# A minibinder for Blastopirellula DNA protection during starvation protein 1

## The starting design

The target is DNA protection during starvation protein 1 from Blastopirellula. All structures and binding effects here are model predictions, not experimental findings.

Target sequence: MTDHGAVKELGKLLADFAVFYQKLRGYHWNVVGKDFFPLHAKFEELYVAAAESIDEIAERIRGLGGNPPCTLAEFLKLTTLVEDNSQASAEAMVANLHADMGKLNDHVKKVHTHAEEIGDTGTVIILEDFIVSLEKERWMLSSYLQT

Starting binder, 64 residues: LENLSKKEKLELRKKIIKEQKKIVKAIVKYLKKNFSKKMAKILIQPLFWIGDQIAKYIDKKLGI

Co-folded model of the target and the binder:
């Protein structure tokens, strides 16, 4: 049990973060309109944070003795997120990210619960930080959306 | 130790994991407070690995 820890569940979570990361980069490149400067900067801030989370998940998988998925094809097979061609308005981009962060947070909470049940303490500690961060960022996006 | 029921072994395991989490979390907090972001990340990896080895050892000794 502990030899495998939460490796499979972390692999699925990694794929969601990888797709989320690329989605943020696309929005960063393609956002237009009156909110360009703050959103261009905010999307970059978010994808830098997502890249750090990806690295942390992948390295935790390695620390548990597993091999992280590491190709775009593997990420697309595993992800629960939907890619976006970035044709949306700036407000719609933020709404899509807000929804995706909800999906991510729910996924993180499921893996966190499993990690607690099996005694995967390192994973529990990592994921508690992710939950706090995702809830904070969702609040900020809600404030932009006025929801 | 050998005289514990399966249920008693699972309760002992649960208590040990709970205490391990407290200790590891306190060390993580200390590292993040006292070291750069990059250095804390480097130091946390072996901390988690050590915790994983201890958990494996305990599970083996309890026969769970």

The binder sits with two helices against a largely acidic surface. Helix 1 runs along the target's Glu116 to Asp129, while helix 2 reaches the target's Glu52 to Arg60 and sets its Phe48 against target Gly122, Ile125 and Ile126.

Each candidate is built from and compared with the template, the best design so far. Its mutations carry forward only if it improves on that template. Residues belong to the binder unless assigned to the target.

## Near target Glu52 and Thr121

K37R+D59A changes Lys37, which forms a salt bridge with target Glu52, and Asp59, which has no lasting contact. Predicted target engagement falls relative to the template. Arg37 keeps the bridge and Ala59 touches nothing, so the contacts leave the loss unexplained.

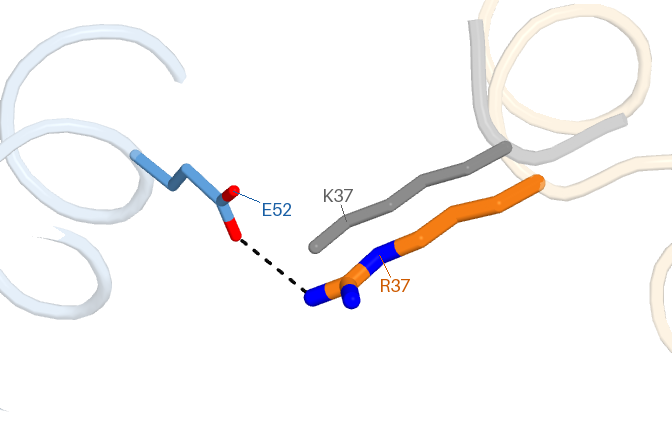
K37R beside target Glu52, with the old side chain gray, the new one orange and target residues blue. Dashes in these pictures mark polar contacts in a single prediction; a bond that most other predictions lack is treated as absent in the text.

L10I+Q20L alters Leu10, off the interface, and Gln20, which grazes target Thr121. This variant is predicted to bind about equally well. Ile10 stays clear and Leu20 still only grazes, so the added hydrophobicity apparently finds little to cover.

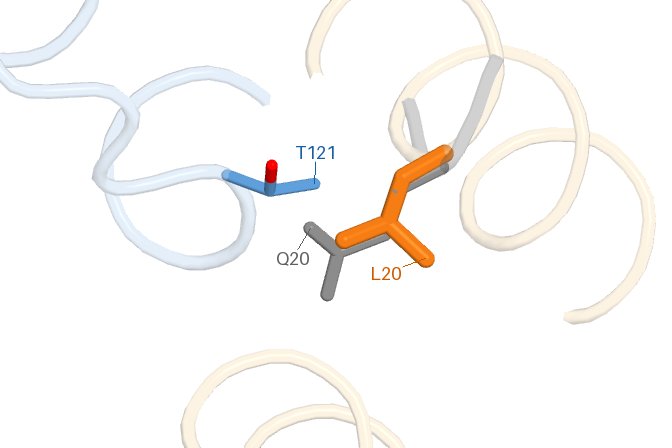
Q20L beside target Thr121.

## Target Arg60 and the Ile125 patch

D52F+K56E replaces Asp52, paired with target Arg60 but near the like-charged target Asp120, and Lys56, which makes no regular contact. Affinity is expected to drop sharply. The binder can no longer be placed reliably. Losing the salt bridge or adding acid near an acidic target could be responsible.

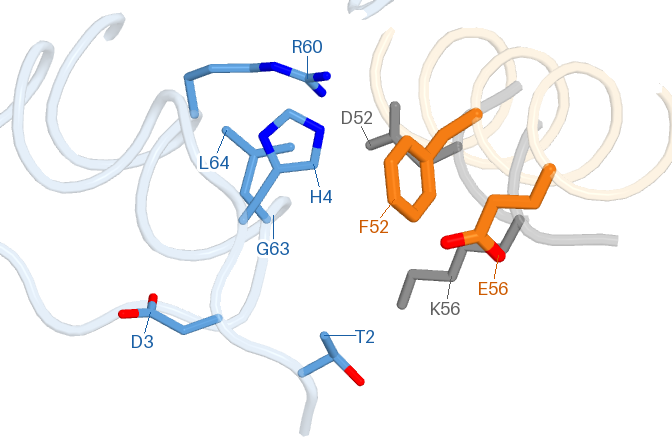
D52F+K56E with target Thr2, Asp3, His4, Arg60, Gly63 and Leu64.

V24F+K32L changes Val24, resting on target Ile125, and Lys32, bridged to target Asp129. The pair is predicted to destabilize the complex greatly. Phe24 meets target Thr121 instead, and Leu32 loses contact. The ring may be too bulky here, though the missing bridge could matter as much.

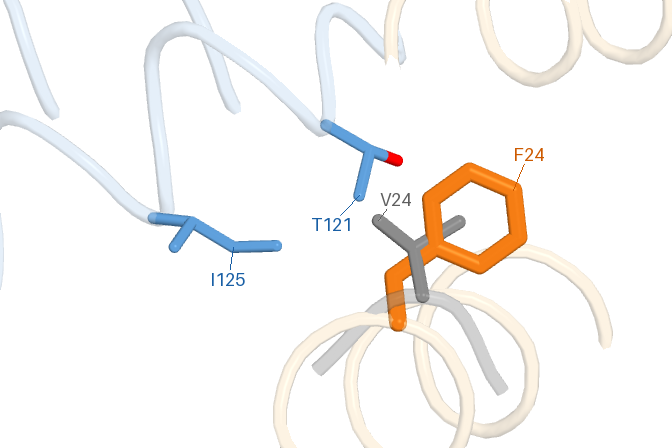
V24F with target Thr121 and Ile125.

K37R+F48Y alters Lys37, the partner of target Glu52, and Phe48, which covers target Gly122, Ile125 and Ile126. Modelled binding worsens. Arg37 keeps its bridge, but Tyr48 leaves target Ile125. The links from Lys21 to target Glu116 and from Gln45 to target Glu59 also vanish. A hydroxyl may fit this nonpolar patch poorly.

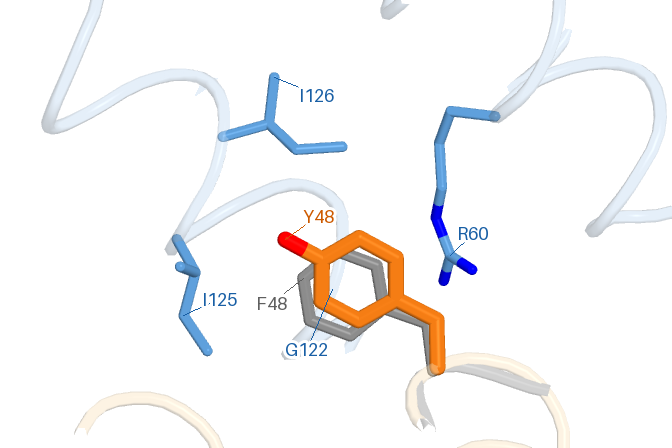
F48Y with target Arg60, Gly122, Ile125 and Ile126.

R13P+F48G replaces Arg13, hydrogen-bonded to the backbone of target Ile118, and the Phe48 ring on the patch. Predicted engagement is greatly reduced, and no dependable binding position emerges. Proline tends to disrupt helices and glycine leaves the patch uncovered, so either could be the cause.

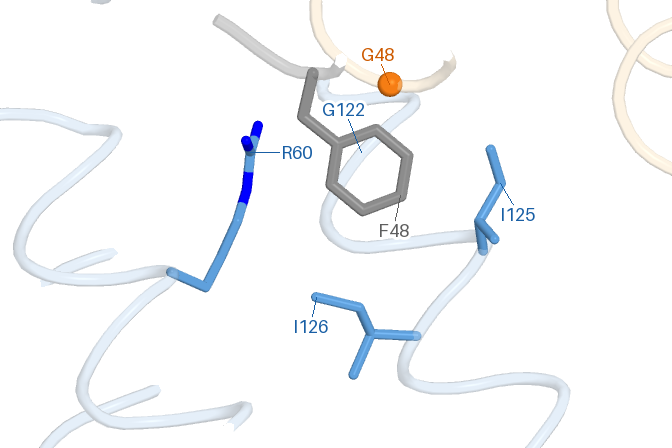
F48G with target Arg60, Gly122, Ile125 and Ile126.

K21E+K41R+F48K+K56R changes Phe48 on the patch, the noncontacting Lys56, and two bridging lysines. Lys21 pairs with target Glu116 and Glu128 while lying on target Thr121 and Val124, and Lys41 pairs with target Asp55. The variant is expected to bind far worse. Its placement is uncertain, plausibly because Glu21 would face acids and Lys48 would bury a charge.

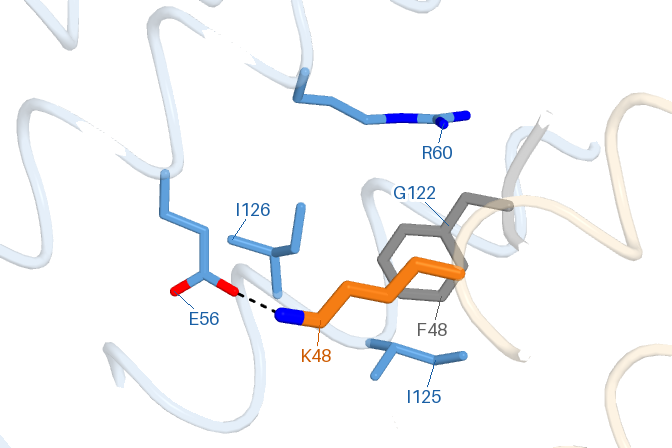
F48K with target Glu56, Arg60, Gly122, Ile125 and Ile126.

F48Q+W49L swaps the patch-covering Phe48 and its neighbor Trp49, which brushes target Gly63. Affinity is expected to fall steeply. No convincing complex is predicted. Polar glutamine is probably a poor substitute for the ring, although the smaller Leu49 may contribute.

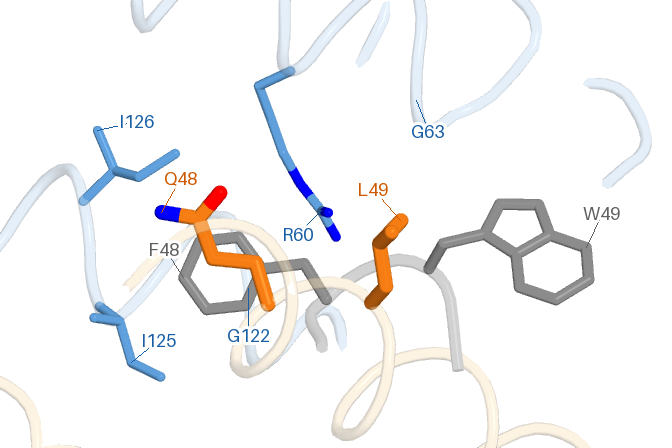
F48Q+W49L with target Arg60, Gly63, Gly122, Ile125 and Ile126.

## Target Ile118, Gly119 and the acidic rim

I17T+Q45N shortens Ile17, lying against target Gly119, and Gln45, hydrogen-bonded to target Glu59. The modelled complex is about as stable as before. Asn45 retains the bond, Thr17 only skims target Gly119 and Thr121, and Lys21 loses target Glu116. Neither that bridge nor close packing at position 17 seems essential.

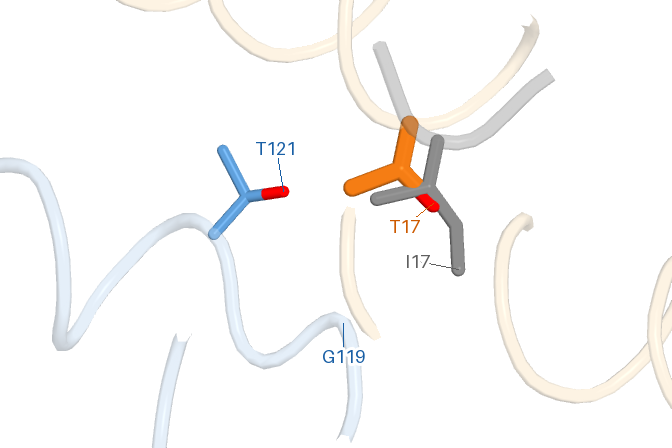
I17T with target Gly119 and Thr121.

R13Q+K25Y+K37N+D59N replaces Arg13, bonded to target Ile118, Lys25 and Lys37, bridged to target Glu128 and Glu52 respectively, and the noncontacting Asp59. Predicted binding deteriorates severely, and the binder finds no well-defined position. Stripping so much positive charge probably weakens its attraction to the acidic surface.

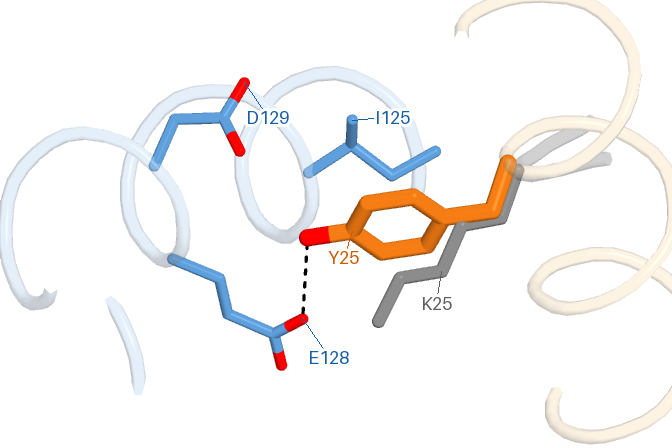
K25Y with target Ile125, Glu128 and Asp129.

R13N+K25N changes Arg13 at the backbone of target Ile118 and Lys25 at target Glu128. Computed engagement is lower than the template's. Asn13 makes no lasting contact, Asn25 rests on target Ile125, and Lys21 loses target Glu116. Short, neutral asparagines apparently cannot replace the original polar links.

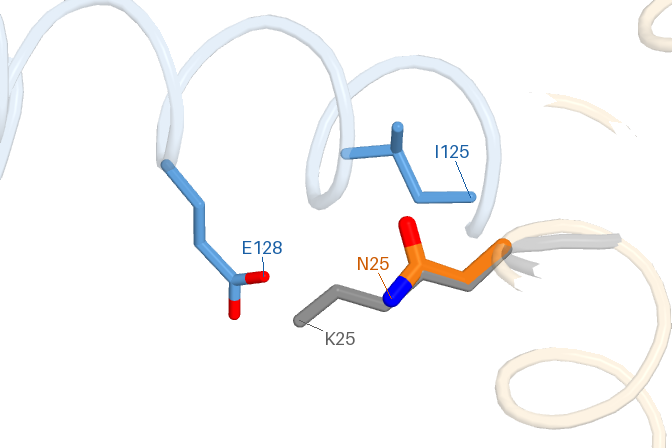
K25N with target Ile125 and Glu128.

R13Q+K37E alters Arg13, again at target Ile118, and Lys37, opposite target Glu52. The variant is predicted to bind worse. Gln13 disengages, Glu37 sits near the like-charged target Glu52, and Gln45 loses its bond to target Glu59. Repulsion likely adds to the cost of the lost contacts.

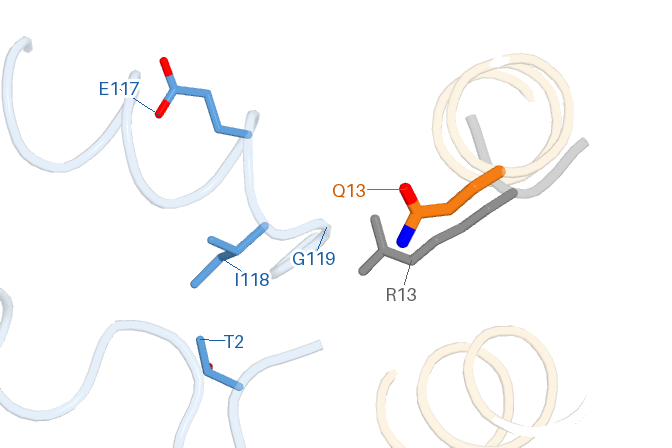
R13Q with target Thr2, Glu117, Ile118 and Gly119.

R13W+Y57F replaces Arg13, with its bond to target Ile118, and Tyr57, off the interface. Computed affinity increases, and this candidate becomes the template. Trp13 lies across target Ile118 and Gly119, and Gln20 gains a hydrogen bond to target Thr121. Phe57 touches nothing, so the broad indole is the likelier contributor, though it is not tested alone.

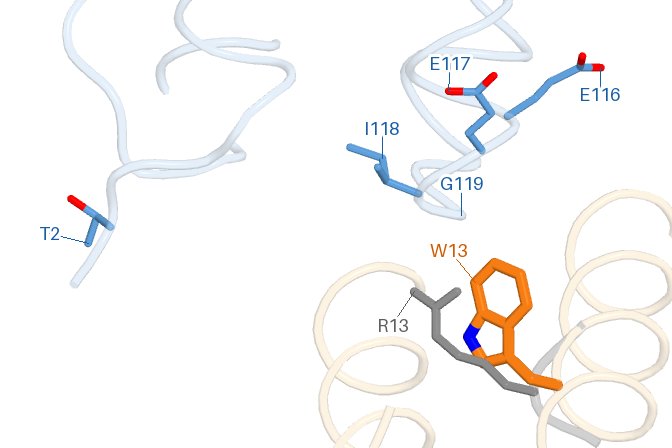
R13W with target Thr2, Glu116, Glu117, Ile118 and Gly119.

## Along helix 2 and its neighbors

Y30F+Q45N changes Tyr30, which does not engage the target, and Gln45, bonded to target Glu59. The predicted stability of the complex is essentially unchanged. Phe30 stays clear and Asn45 again keeps the bond, suggesting that either amide serves.

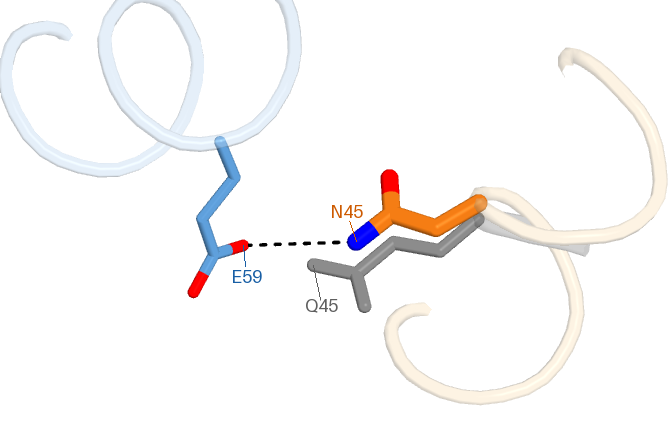
Q45N beside target Glu59.

Q20T+F48V alters Gln20, now bonded to target Thr121, and Phe48 on the nonpolar patch. Modelled binding becomes much worse, with no trustworthy arrangement of the chains. Valine is hydrophobic but may be too small to span the patch, and Thr20 may also forfeit the hydrogen bond.

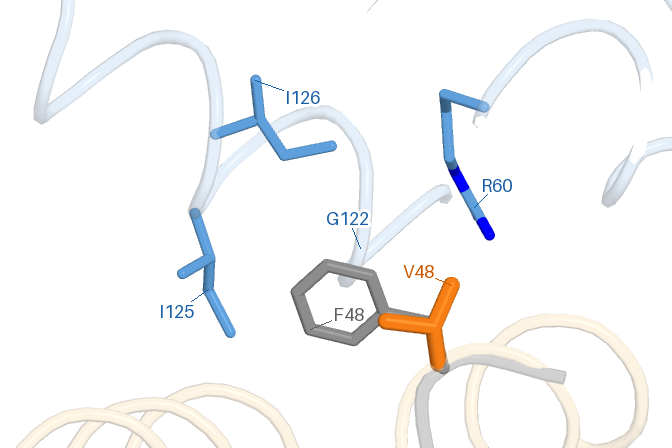
F48V, laid onto the earlier design's pose, with target Arg60, Gly122, Ile125 and Ile126.

K21H+W49Y+D52S+A55V changes Lys21, which lies on target Thr121 and Val124 and bridges to target Glu128, and Asp52, paired with target Arg60. Trp49 and Ala55 brush target Gly63 and Gly119 respectively. Predicted engagement drops greatly. His21 meets target Thr121 and Ile125 and hydrogen-bonds to target Glu128, Val55 still only brushes, and Tyr49 and Ser52 lose contact. The missing bridge to target Arg60 is one plausible cause.

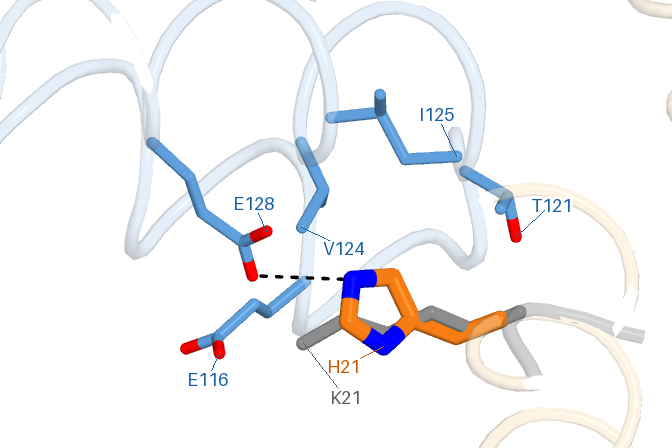
K21H with target Glu116, Thr121, Val124, Ile125 and Glu128.

K37R+K41R swaps the lysines bridged to target Glu52 and Asp55. The variant is expected to bind about as well as the template. Both bridges persist, Arg41 also reaches target Glu59, and Asp59 meets target Met1. Such exposed additions may be worth little.

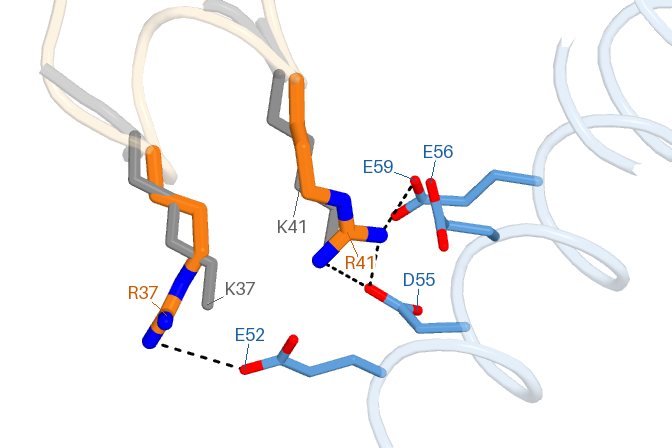
K37R+K41R with target Glu52, Asp55, Glu56 and Glu59.

## Around target Thr121

Q20H+G51S+A55V+K61I changes Gln20, bonded to target Thr121, Ala55, skimming target Gly119, and the noncontacting Gly51 and Lys61. Affinity is expected to rise, making this the template. His20 rests against target Thr121, Ser51 grazes it, Val55 settles onto target Gly119, and Ile61 stays clear. A closer fit here may explain the gain, but no mutation is isolated, and Val55 also appears in an earlier candidate predicted to be much weaker.

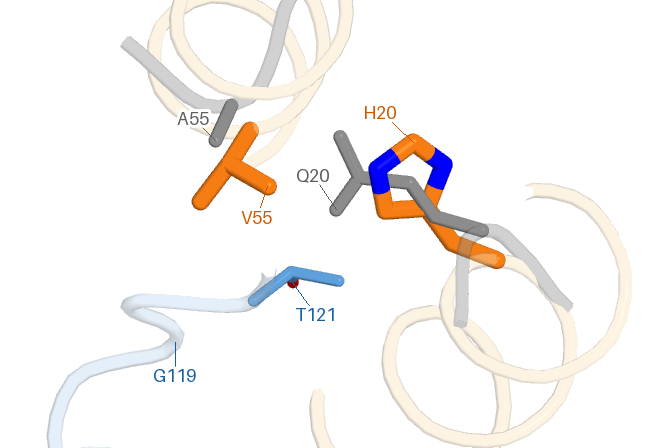
Q20H+A55V with target Gly119 and Thr121.

K21Y+K29N replaces Lys21, which spans target Thr121 and Val124 and bridges to target Glu128, and Lys29, off the interface. The pair is predicted to stabilize the complex and is kept. Tyr21 covers target Thr121, Val124, Ile125 and Glu128 and hydrogen-bonds to the last. Val28 gains contact with target Ile125, while Asn29 touches nothing. The ring probably adds packing while its hydroxyl preserves a polar link.

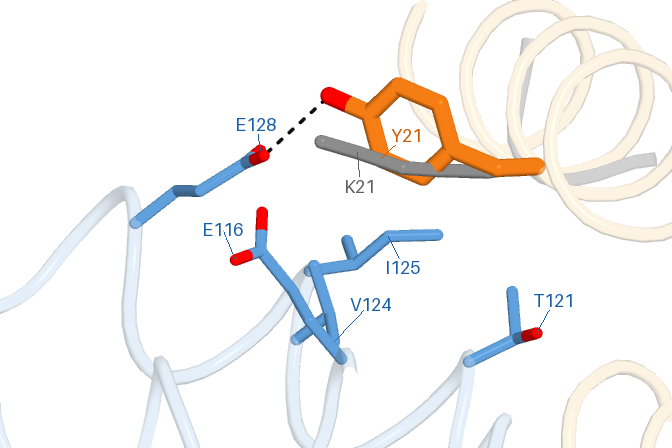
K21Y with target Glu116, Thr121, Val124, Ile125 and Glu128.

## What the target favors

The best design overall carries R13W+Q20H+K21Y+K29N+G51S+A55V+Y57F+K61I. It is predicted to bind far better than the start, with a confidently modelled interface.

Final sequence: LENLSKKEKLELWKKIIKEHYKIVKAIVNYLKKNFSKKMAKILIQPLFWISDQIVKFIDKILGI

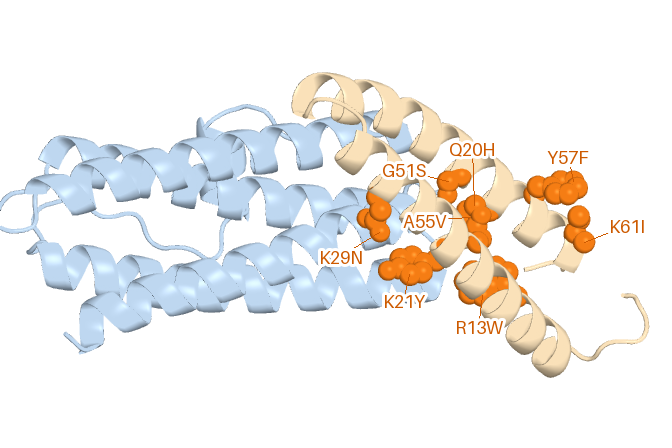
The whole final complex, with the target pale blue, the binder pale orange and side chains that differ from the start as orange spheres.

The predictions favor a nonpolar center on target Gly122, Ile125 and Ile126, covered by Phe48, with Val24 and Val28 also against target Ile125. Every candidate replacing Phe48 fares worse, although each carries other mutations too. Beside this center, the favored designs put broad rings against the target: Trp13 on target Ile118 and Gly119, and His20 and Tyr21 around target Thr121. Val55 adds compact packing at target Gly119.

Around the rim, the predictions favor complementary charge. Positions 25, 32, 37 and 41 suit basic side chains, facing target Glu128, Asp129, Glu52 and Asp55 respectively. Position 45 suits an amide toward target Glu59, and position 52 an acid toward target Arg60.

The changes to avoid, judging from these combined mutations, are small, polar or charged residues at 48, proline or short amides at 13, a bulky ring at 24, acids at 21 or 37, and wholesale removal of the rim's charges.